Q: What is the target?

A: It is a glutaredoxin from Pseudomonadota, one of a family of small proteins that carry out thiol-disulfide exchange.

Q: Here is the target sequence: MNSPTLRLLSRSYCHLCDDMLAALNELRGEPGLIRFDVDVIDVDADPALVAEYDELVPVLLDTEGQPLCHYFLDSAKVREYLNAFR

And here is the starting design, a minibinder of 91 residues: NPDLRILQFFLRMVEAGELSAEGKRKILRVVVRIFNRVFGNPGVRVSRRTLERLYELMKRIVMNPEISPEDFREALIELIELMIEVLKANQ

The predicted pose of the binder on its target:
């Protein structure tokens, strides 16, 4: 079974985007957590993503495309979500 | 500087004290977008203390869904004021 992939909706020149990615990479290194991947998506390359998420970026989406958190990583929510895969 | 003008306008609106929670959240989203653009630029000059305060204020609003209307207003005012000072210092 492949690791679940979470999507980070991000853009260039975005301080909170850089911070959320760094926090996700730190979370990926946490012992005992299910291994997961992060796919970084440039919202500005997709007008539909801009229309929906422009003011909320960065947004972390779950494997089904539902928002888990925005602006700041909510690691408790991510852990809870990933535990449901056990 | 168009970001400075809109922040000064928003400051007056929030200080007036008549905005709904949704009105304040709309203003916050624009302020955060300006924050991301400004601090996404490696050339911006800001003290660590100011950057930490900006983060604290944003988190106080964003990560506290039960924030009182007055605490939201006060945090948003200070956030906008600090952003204005950062923009002026980097003109």
């Amino acid at each position: 079974m492949n690791s679940p992939t979470l999507r980070l909706l991000s853009r260039s020149y975005c301080h909170l985007c850089d911070d959320m990615l760094a926090a996700l990479n730190e979370l990926r290194g946490e012992p005992g957590l299910i291994r997961f991947d992060v796919d970084v998506i440039d919202v500005d390359a997709d007008p539909a993503l801009v229309a929906e998420y422009d003011e909320l970026v960065p947004v972390l989406l779950d494997t089904e495309g539902q928002p888990l958190c925005h602006y700041f990583l909510d690691s408790a929510k991510v852990r809870e979500y990933l535990n449901a895969f056990r | 500087n168009p970001d400075l003008r809109i922040l000064q306008f928003f400051l007056r609106m929030v200080e007036a004290g008549e905005l709904s929670a949704e009105g304040k959240r709309k203003i916050l989203r624009v302020v955060v977008r300006i924050f991301n653009r400004v601090f996404g630029n490696p050339g911006v000059r800001v003290s660590r203390r100011t950057l930490e305060r900006l983060y604290e204020l944003m988190k106080r609003i964003v990560m506290n869904p039960e924030i009182s209307p007055e605490d939201f207003r006060e945090a948003l005012i200070e956030l906008i004021e600090l952003m204005i000072e950062v923009l002026k210092a980097n003109q």

Where do they meet?

A: The site on the target includes an acidic stretch at Asp54 and Glu55, a patch formed by Cys14, His15, Leu16 and Asp19, and the aromatic pair Tyr71 and Phe72. The binder covers it with helices 2 and 3. All structures and outcomes here are computed rather than measured, with each effect drawn from a comparison of predicted interfaces. Each candidate carries one mutation in the binder and is compared with the incumbent, the best design so far.

Q: Binder Val30, in helix 2, has no steady contact with the target. What is your best estimate of whether V30K strengthens, weakens or preserves binding?

A: It strengthens it greatly, by this estimate, and the candidate becomes the incumbent. Lys30 forms a salt bridge with target Glu55, and binder Asn36 gains a hydrogen bond to the backbone of target Val57. The long, positive side chain probably reaches an acid that valine cannot use.

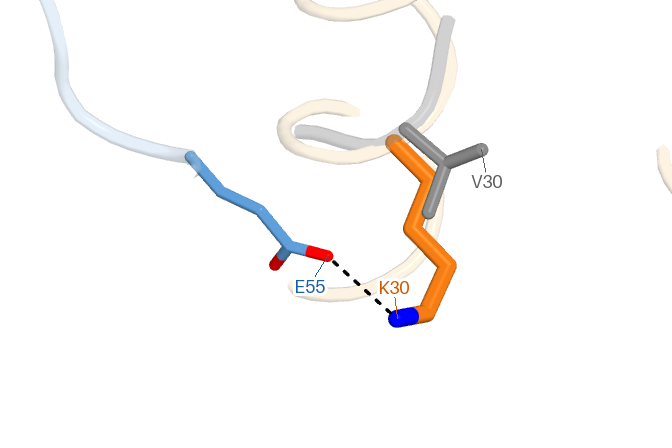
V30K beside target Glu55, with the old side chain in gray, the new one in orange and the target in blue. Here and below, any dashes link polar atoms that lie close in one sampled model; the description keeps to bonds found in a majority of the models.

Q: Binder Gly43 sits in a loop and makes no regular target contact. Tell me whether G43D affects binding.

A: It doesn't appear to in the prediction, so the incumbent stays. Asp43 finds no partner on the target either, which may be why the added charge matters so little.

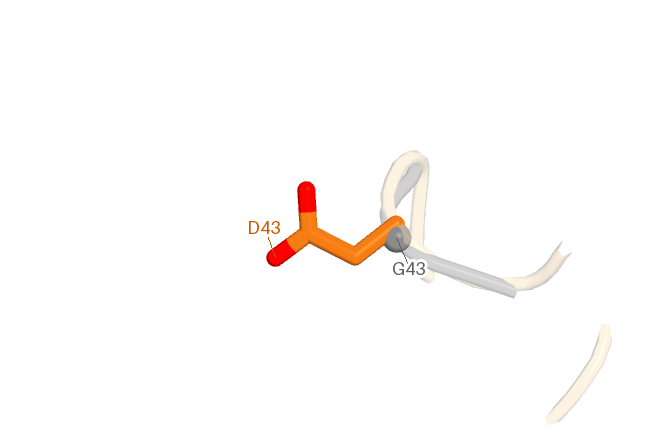
G43D, with no target residue near enough to draw.

Q: Binder Val32, in helix 2, rests against target Tyr71. Imagine a candidate differing only by V32N. How would its affinity compare?

A: Its predicted affinity is much lower. Asn32 still meets Tyr71, but a polar amide is probably a poor substitute for a compact hydrocarbon against that ring. Keeping a contact is not the same as keeping its value.

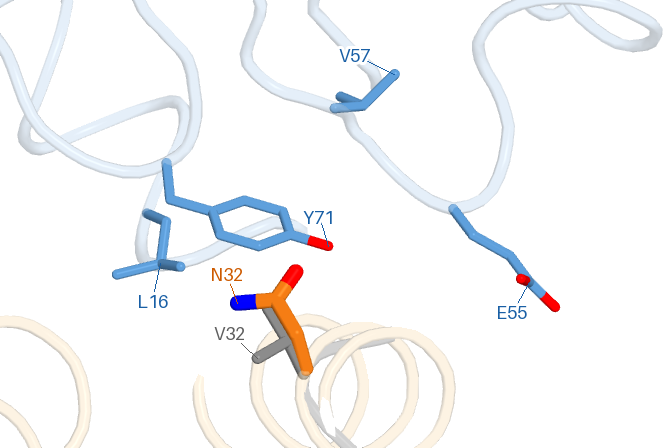
V32N among target Leu16, Glu55, Val57 and Tyr71.

Q: Binder Lys24, also in helix 2, has no lasting contact with the target. Is binding preserved, improved or reduced following K24N?

A: Improved, as modelled, so Asn24 joins Lys30 in the incumbent. The asparagine has no steady target partner either, and the contacts do not explain the gain.

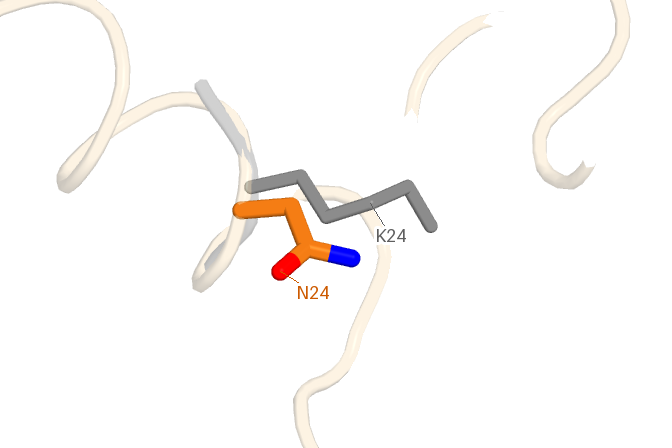
K24N, with no target residue within drawing distance.

Q: Binder Lys59, in helix 3, lies against target Phe72. Would you estimate that K59E strengthens, weakens or preserves binding?

A: It weakens it sharply, by this estimate. Glu59 loses touch with the target. Binder Arg33 also stops packing against target Asp54, as do binder Phe35 and Leu51 against target His15. Lysine's long hydrocarbon stem probably suits the Phe72 ring better than a shorter side chain ending in a carboxylate.

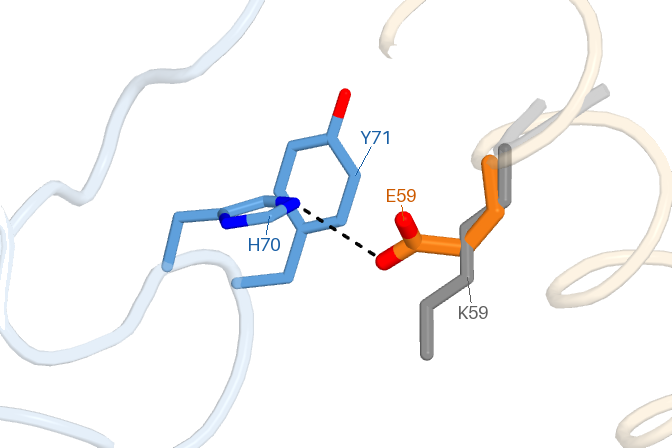
K59E near target His70 and Tyr71, with the old binder laid onto the new pose.

Q: Binder Phe39, in helix 2, leans on target His15. Does F39P affect binding?

A: It seems to: predicted binding weakens. Pro39 no longer holds on to His15, and binder Leu51 and Tyr55 lose, respectively, their packing and their hydrogen bond with that histidine. The bond from binder Asn36 to target Val57 goes too. Proline removes the ring and tends to distort helices, and either could contribute.

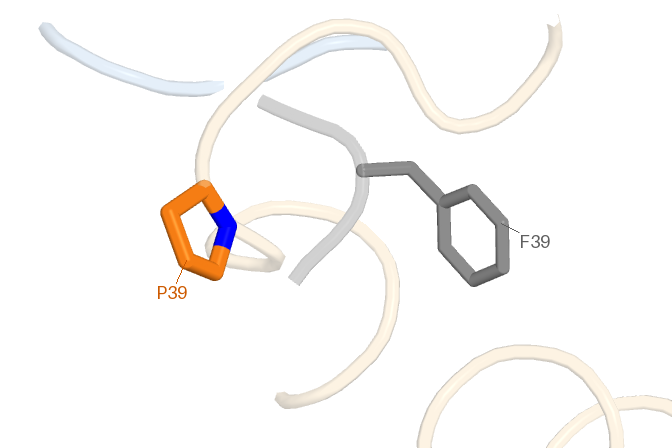
F39P, with the old binder laid onto the new pose and no target residue close enough to show.

Q: Binder Lys30 has its salt bridge with target Glu55. If a candidate differs from the incumbent only by K30M, how does its affinity compare?

A: It is predicted to be far lower. Met30 only grazes Glu55. Methionine is nearly as long as lysine but uncharged, which suggests that reach is of little use here without the positive tip.

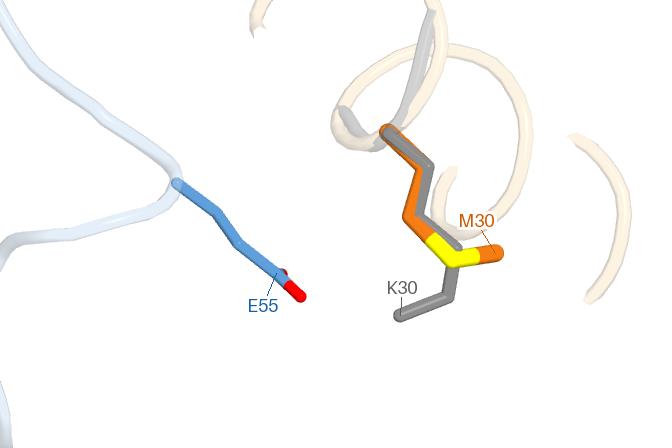
K30M beside target Glu55.

Q: Binder Arg33, in helix 2, packs against target Asp54 and forms a salt bridge with it, while lying near the like charge of target Arg11. Is binding preserved, improved or reduced after R33I?

A: Reduced, in the prediction. Ile33 settles against target Glu55 instead, and binder Asn36 loses its backbone-to-backbone hydrogen bond with target His15. The salt bridge is apparently worth more than relief from any repulsion by Arg11.

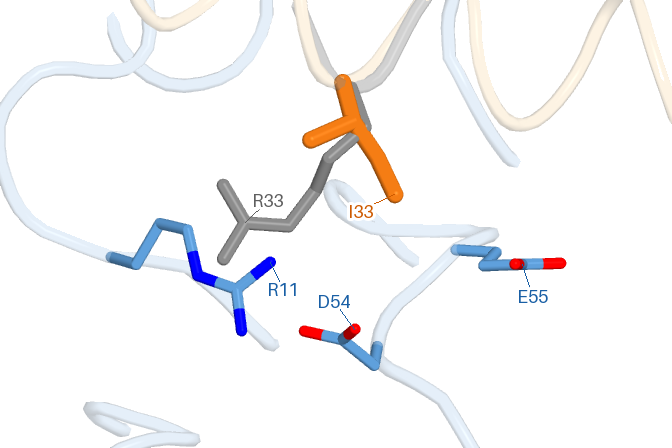
R33I with target Arg11, Asp54 and Glu55.

Q: Binder Phe35, in helix 2, covers target His15 and Leu16. By your best estimate, does F35G strengthen, weaken or preserve binding?

A: It weakens predicted binding severely. Gly35 has no steady target contact, and binder Leu51 comes away from His15. Removing the ring probably leaves a gap in the interface, and glycine may also loosen the helix.

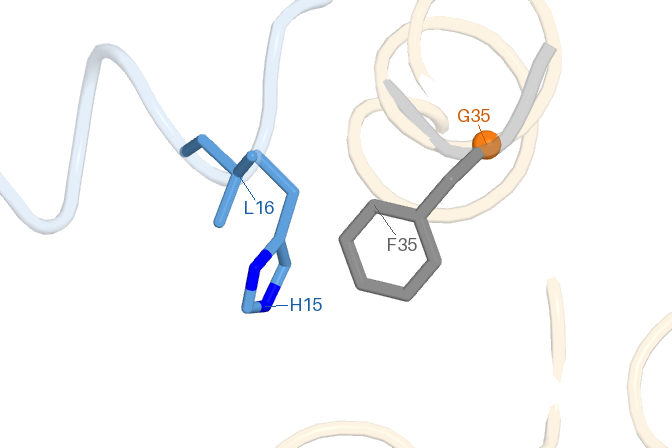
F35G beside target His15 and Leu16.

Q: Binder Arg29, in helix 2, lies along target Glu55 and Leu56. Tell me whether R29E changes binding.

A: It seems to: modelled binding becomes much weaker. Glu29 keeps neither contact. The shorter side chain offers less packing surface, and its negative charge is probably repelled by Glu55.

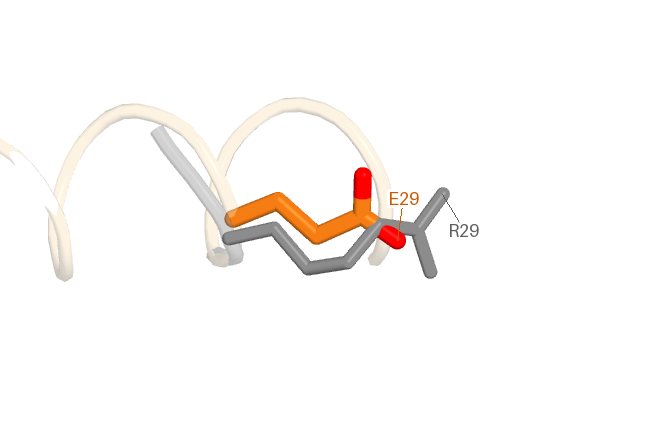
R29E, with the old binder overlaid on the new pose and no target residue near enough to draw.

Q: Return to binder Phe39, against target His15. With F39Y as the only difference, how would affinity compare?

A: Lower than the incumbent's, as computed. Tyr39 still rests on His15, but the backbone hydrogen bond between that histidine and binder Asn36 is lost. The added hydroxyl may shift the local fit, so an aromatic ring alone does not seem sufficient.

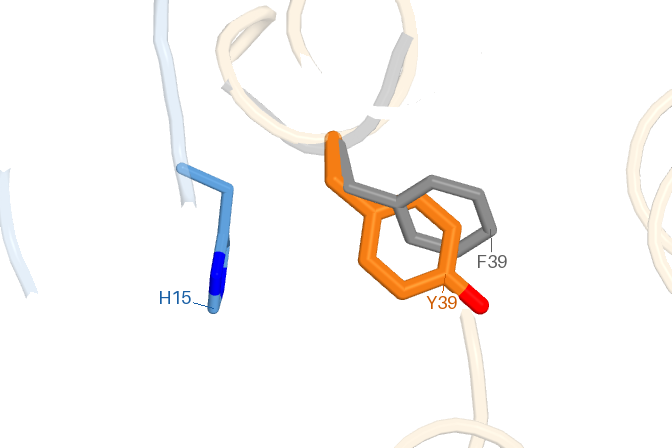
F39Y beside target His15.

Q: Binder Asn36, in helix 2, nestles against target Cys14 and Leu16. It hydrogen bonds to the backbones of target Leu16 and Val57, and its own backbone bonds to that of target His15. Is binding preserved, improved or reduced following N36D?

A: Greatly reduced, by prediction. Asp36 touches Cys14, His15 and Leu16 and bonds to the backbones of the latter two, but the Val57 bond is gone. His15 also loses its packing with binder Phe35 and Leu51 and its hydrogen bond with binder Tyr55. Asparagine's amide both donates and accepts hydrogen bonds, whereas a carboxylate only accepts, and this spot probably needs both abilities.

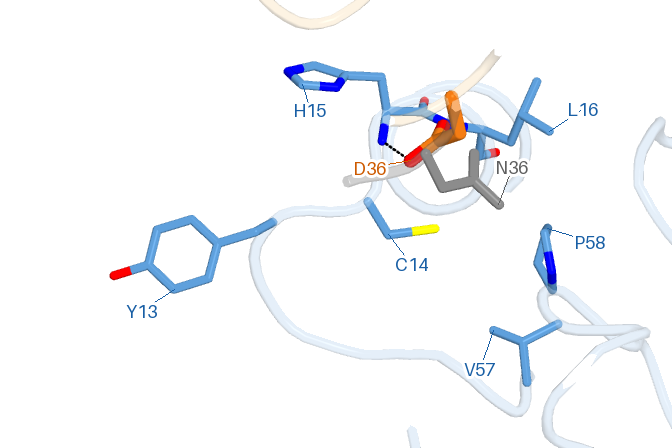
N36D among target Tyr13, Cys14, His15, Leu16, Val57 and Pro58.

Q: Binder Arg33 pairs with target Asp54, close to target Arg11. Do you expect R33E to strengthen, weaken or preserve binding?

A: The expectation is much weaker binding. Glu33 has no stable target contact, and the binder adopts a different pose. Repulsion from target Asp54 and Glu55 probably outweighs any attraction to Arg11, which would fit charge reversal costing more than the neutral isoleucine does.

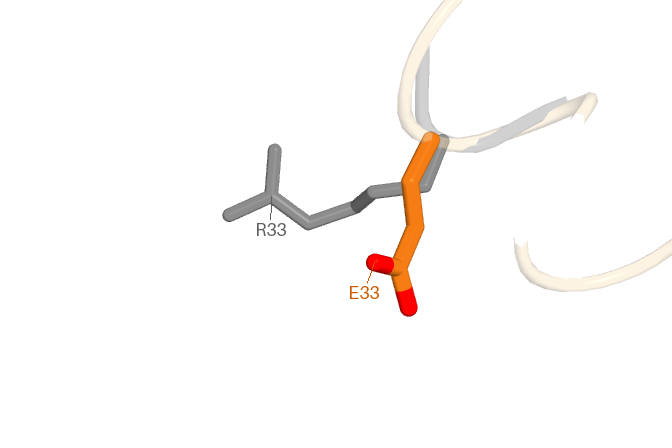
R33E, with the old binder laid onto the new pose and no target residue in drawing range.

Q: Binder Tyr55, in helix 3, touches target His15, Leu16, Asp19 and Phe72, with hydrogen bonds to His15 and Asp19. Tell me whether Y55K affects binding.

A: It seems to: predicted binding improves, and Lys55 joins Asn24 and Lys30 in the incumbent. The lysine gives up Phe72 but keeps the His15 hydrogen bond, still lies against His15 and Leu16, and forms a salt bridge with Asp19. The backbone of binder Phe39 also gains a hydrogen bond to His15. The likely advantage is that lysine's stem retains much of the packing while its tip complements the acid.

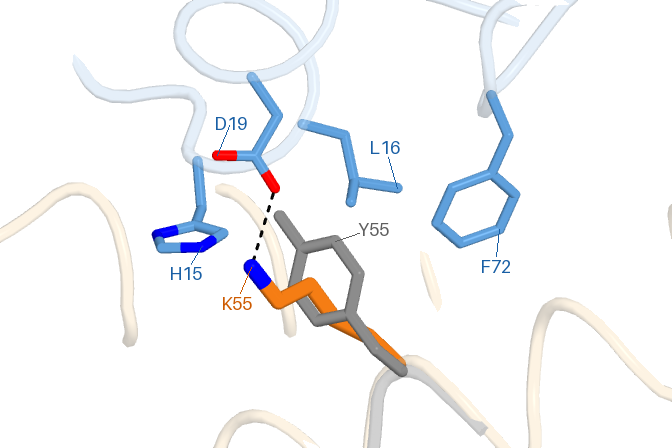
Y55K with target His15, Leu16, Asp19 and Phe72.

Q: Binder Phe35 still sits over target His15 and Leu16. Imagine this incumbent with only F35M added. How would its affinity compare?

A: Much lower, as modelled. Met35 keeps only Leu16. The hydrogen bonds from binder Asn36 to target Val57 and from the backbone of binder Phe39 to target His15 both disappear. Together with the glycine result, this suggests that the position needs a broad, rigid ring and that hydrophobicity alone falls short.

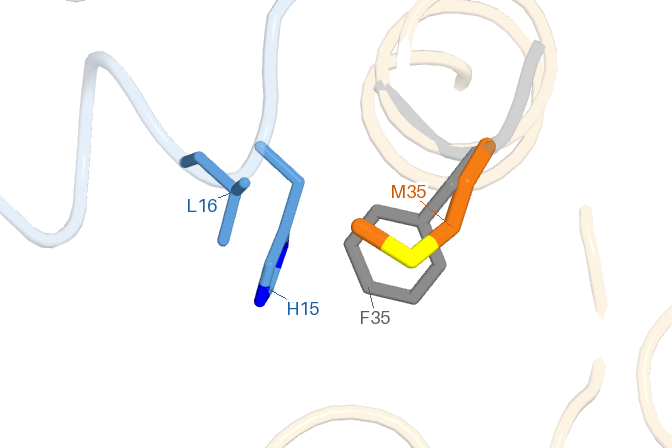
F35M beside target His15 and Leu16.

Q: Binder Lys30 remains paired with target Glu55. Is binding preserved, improved or reduced with K30H?

A: Reduced, according to the prediction. His30 hardly reaches Glu55. Binder Arg29 picks up a salt bridge to that acid, while binder Arg33 loses its packing against target Asp54. Histidine is shorter than lysine and mostly neutral, so it probably cannot supply the same charge pairing.

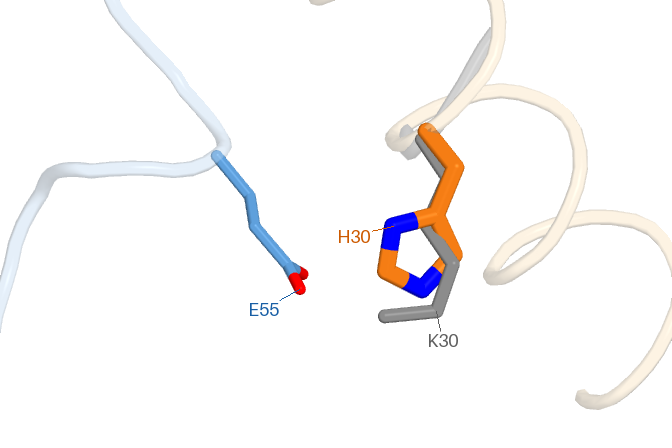
K30H beside target Glu55.

Q: Binder Val32 contacts target Tyr71. What is your estimate for V32L: stronger, weaker or preserved binding?

A: Much weaker, by this estimate. The candidate cannot be placed on the target with confidence, so its contacts are unknown. One possibility, given that asparagine also fares poorly, is that the position needs a side chain both small and nonpolar.

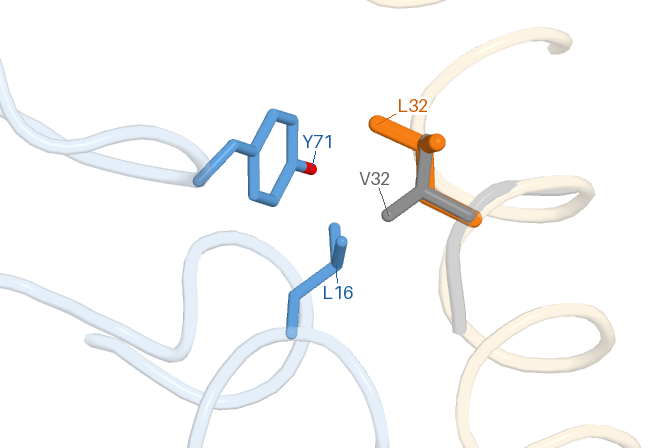
V32L near target Leu16 and Tyr71, with the candidate laid onto the earlier design's pose.

Q: Binder Arg73, in helix 4, does not steadily touch the target. Does R73E affect binding?

A: It doesn't appear to, as computed, and the incumbent is unchanged. Glu73 has no regular target contact either. Charge reversal is probably tolerated here because the residue lies outside the interface.

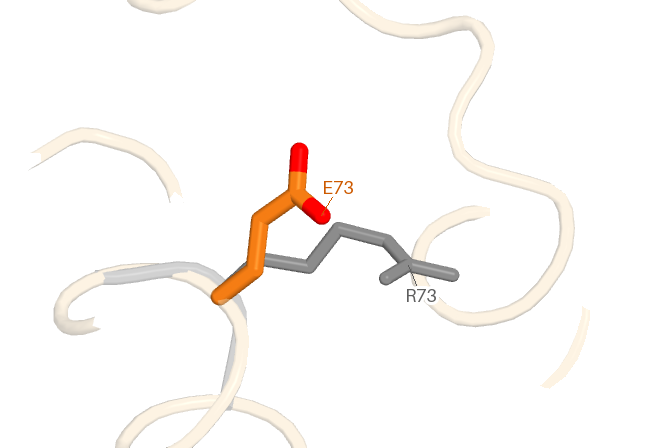
R73E, with no target residue close enough to show.

Q: Binder Lys59 rests on target Phe72. Picture a candidate differing only by K59M. How would its affinity compare?

A: Predicted affinity is roughly unchanged, so the incumbent keeps its lysine. Met59 maintains the contact with Phe72, although binder Met63 loses its own. Set beside the glutamate result, this suggests that a long nonpolar stretch matters more here than a positive charge.

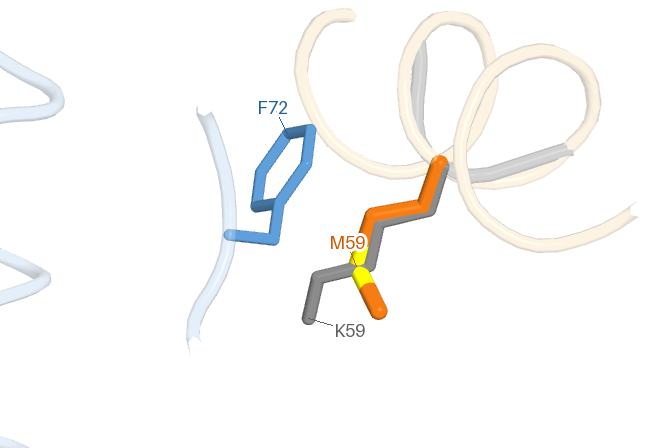
K59M beside target Phe72.

Q: Which design comes out best overall?

A: The one carrying K24N, V30K and Y55K. Its predicted binding is far better than that of the starting design, and its interface is modelled with confidence.

Its sequence is: NPDLRILQFFLRMVEAGELSAEGNRKILRKVVRIFNRVFGNPGVRVSRRTLERLKELMKRIVMNPEISPEDFREALIELIELMIEVLKANQ

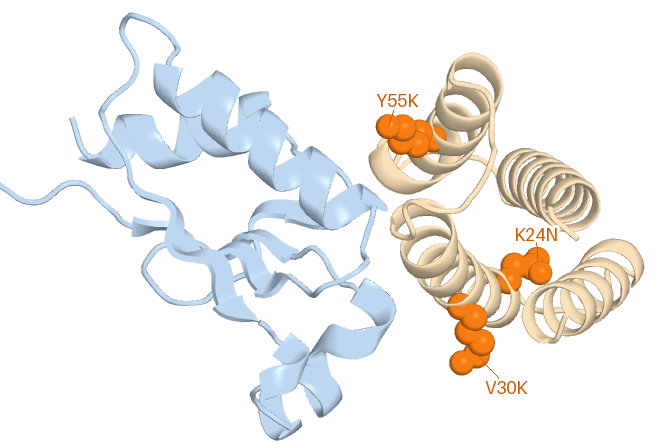
The whole final complex, with the target in pale blue, the binder in pale orange and the side chains changed by K24N, V30K and Y55K as orange spheres.

Q: What does this target want from a binder?

A: The predictions favor long, positive side chains facing its acids: binder Lys30 with target Glu55, binder Arg33 with target Asp54, and binder Lys55 with target Asp19. Binder Arg29 adds packing against Glu55.

Around target Cys14, His15 and Leu16, they favor phenylalanine at binder positions 35 and 39, with asparagine at 36 to hydrogen bond to the target backbone. Target Tyr71 is best served by the compact binder Val32, and target Phe72 by a long side chain at binder position 59, either lysine or methionine. Binder Leu51, Met58, Val62 and Met63 complete the modelled packing, though no candidate tests them. Binder Asn24 is favored too, for no reason visible in the contacts.

The predictions argue against acids at binder positions 29, 33, 36 and 59, against giving up the charge at 30 or 33, and against glycine at 35 or proline at 39. Even the conservative-looking V32L, F35M and F39Y lower predicted binding, so the nonpolar contacts appear to depend on shape as well as chemistry.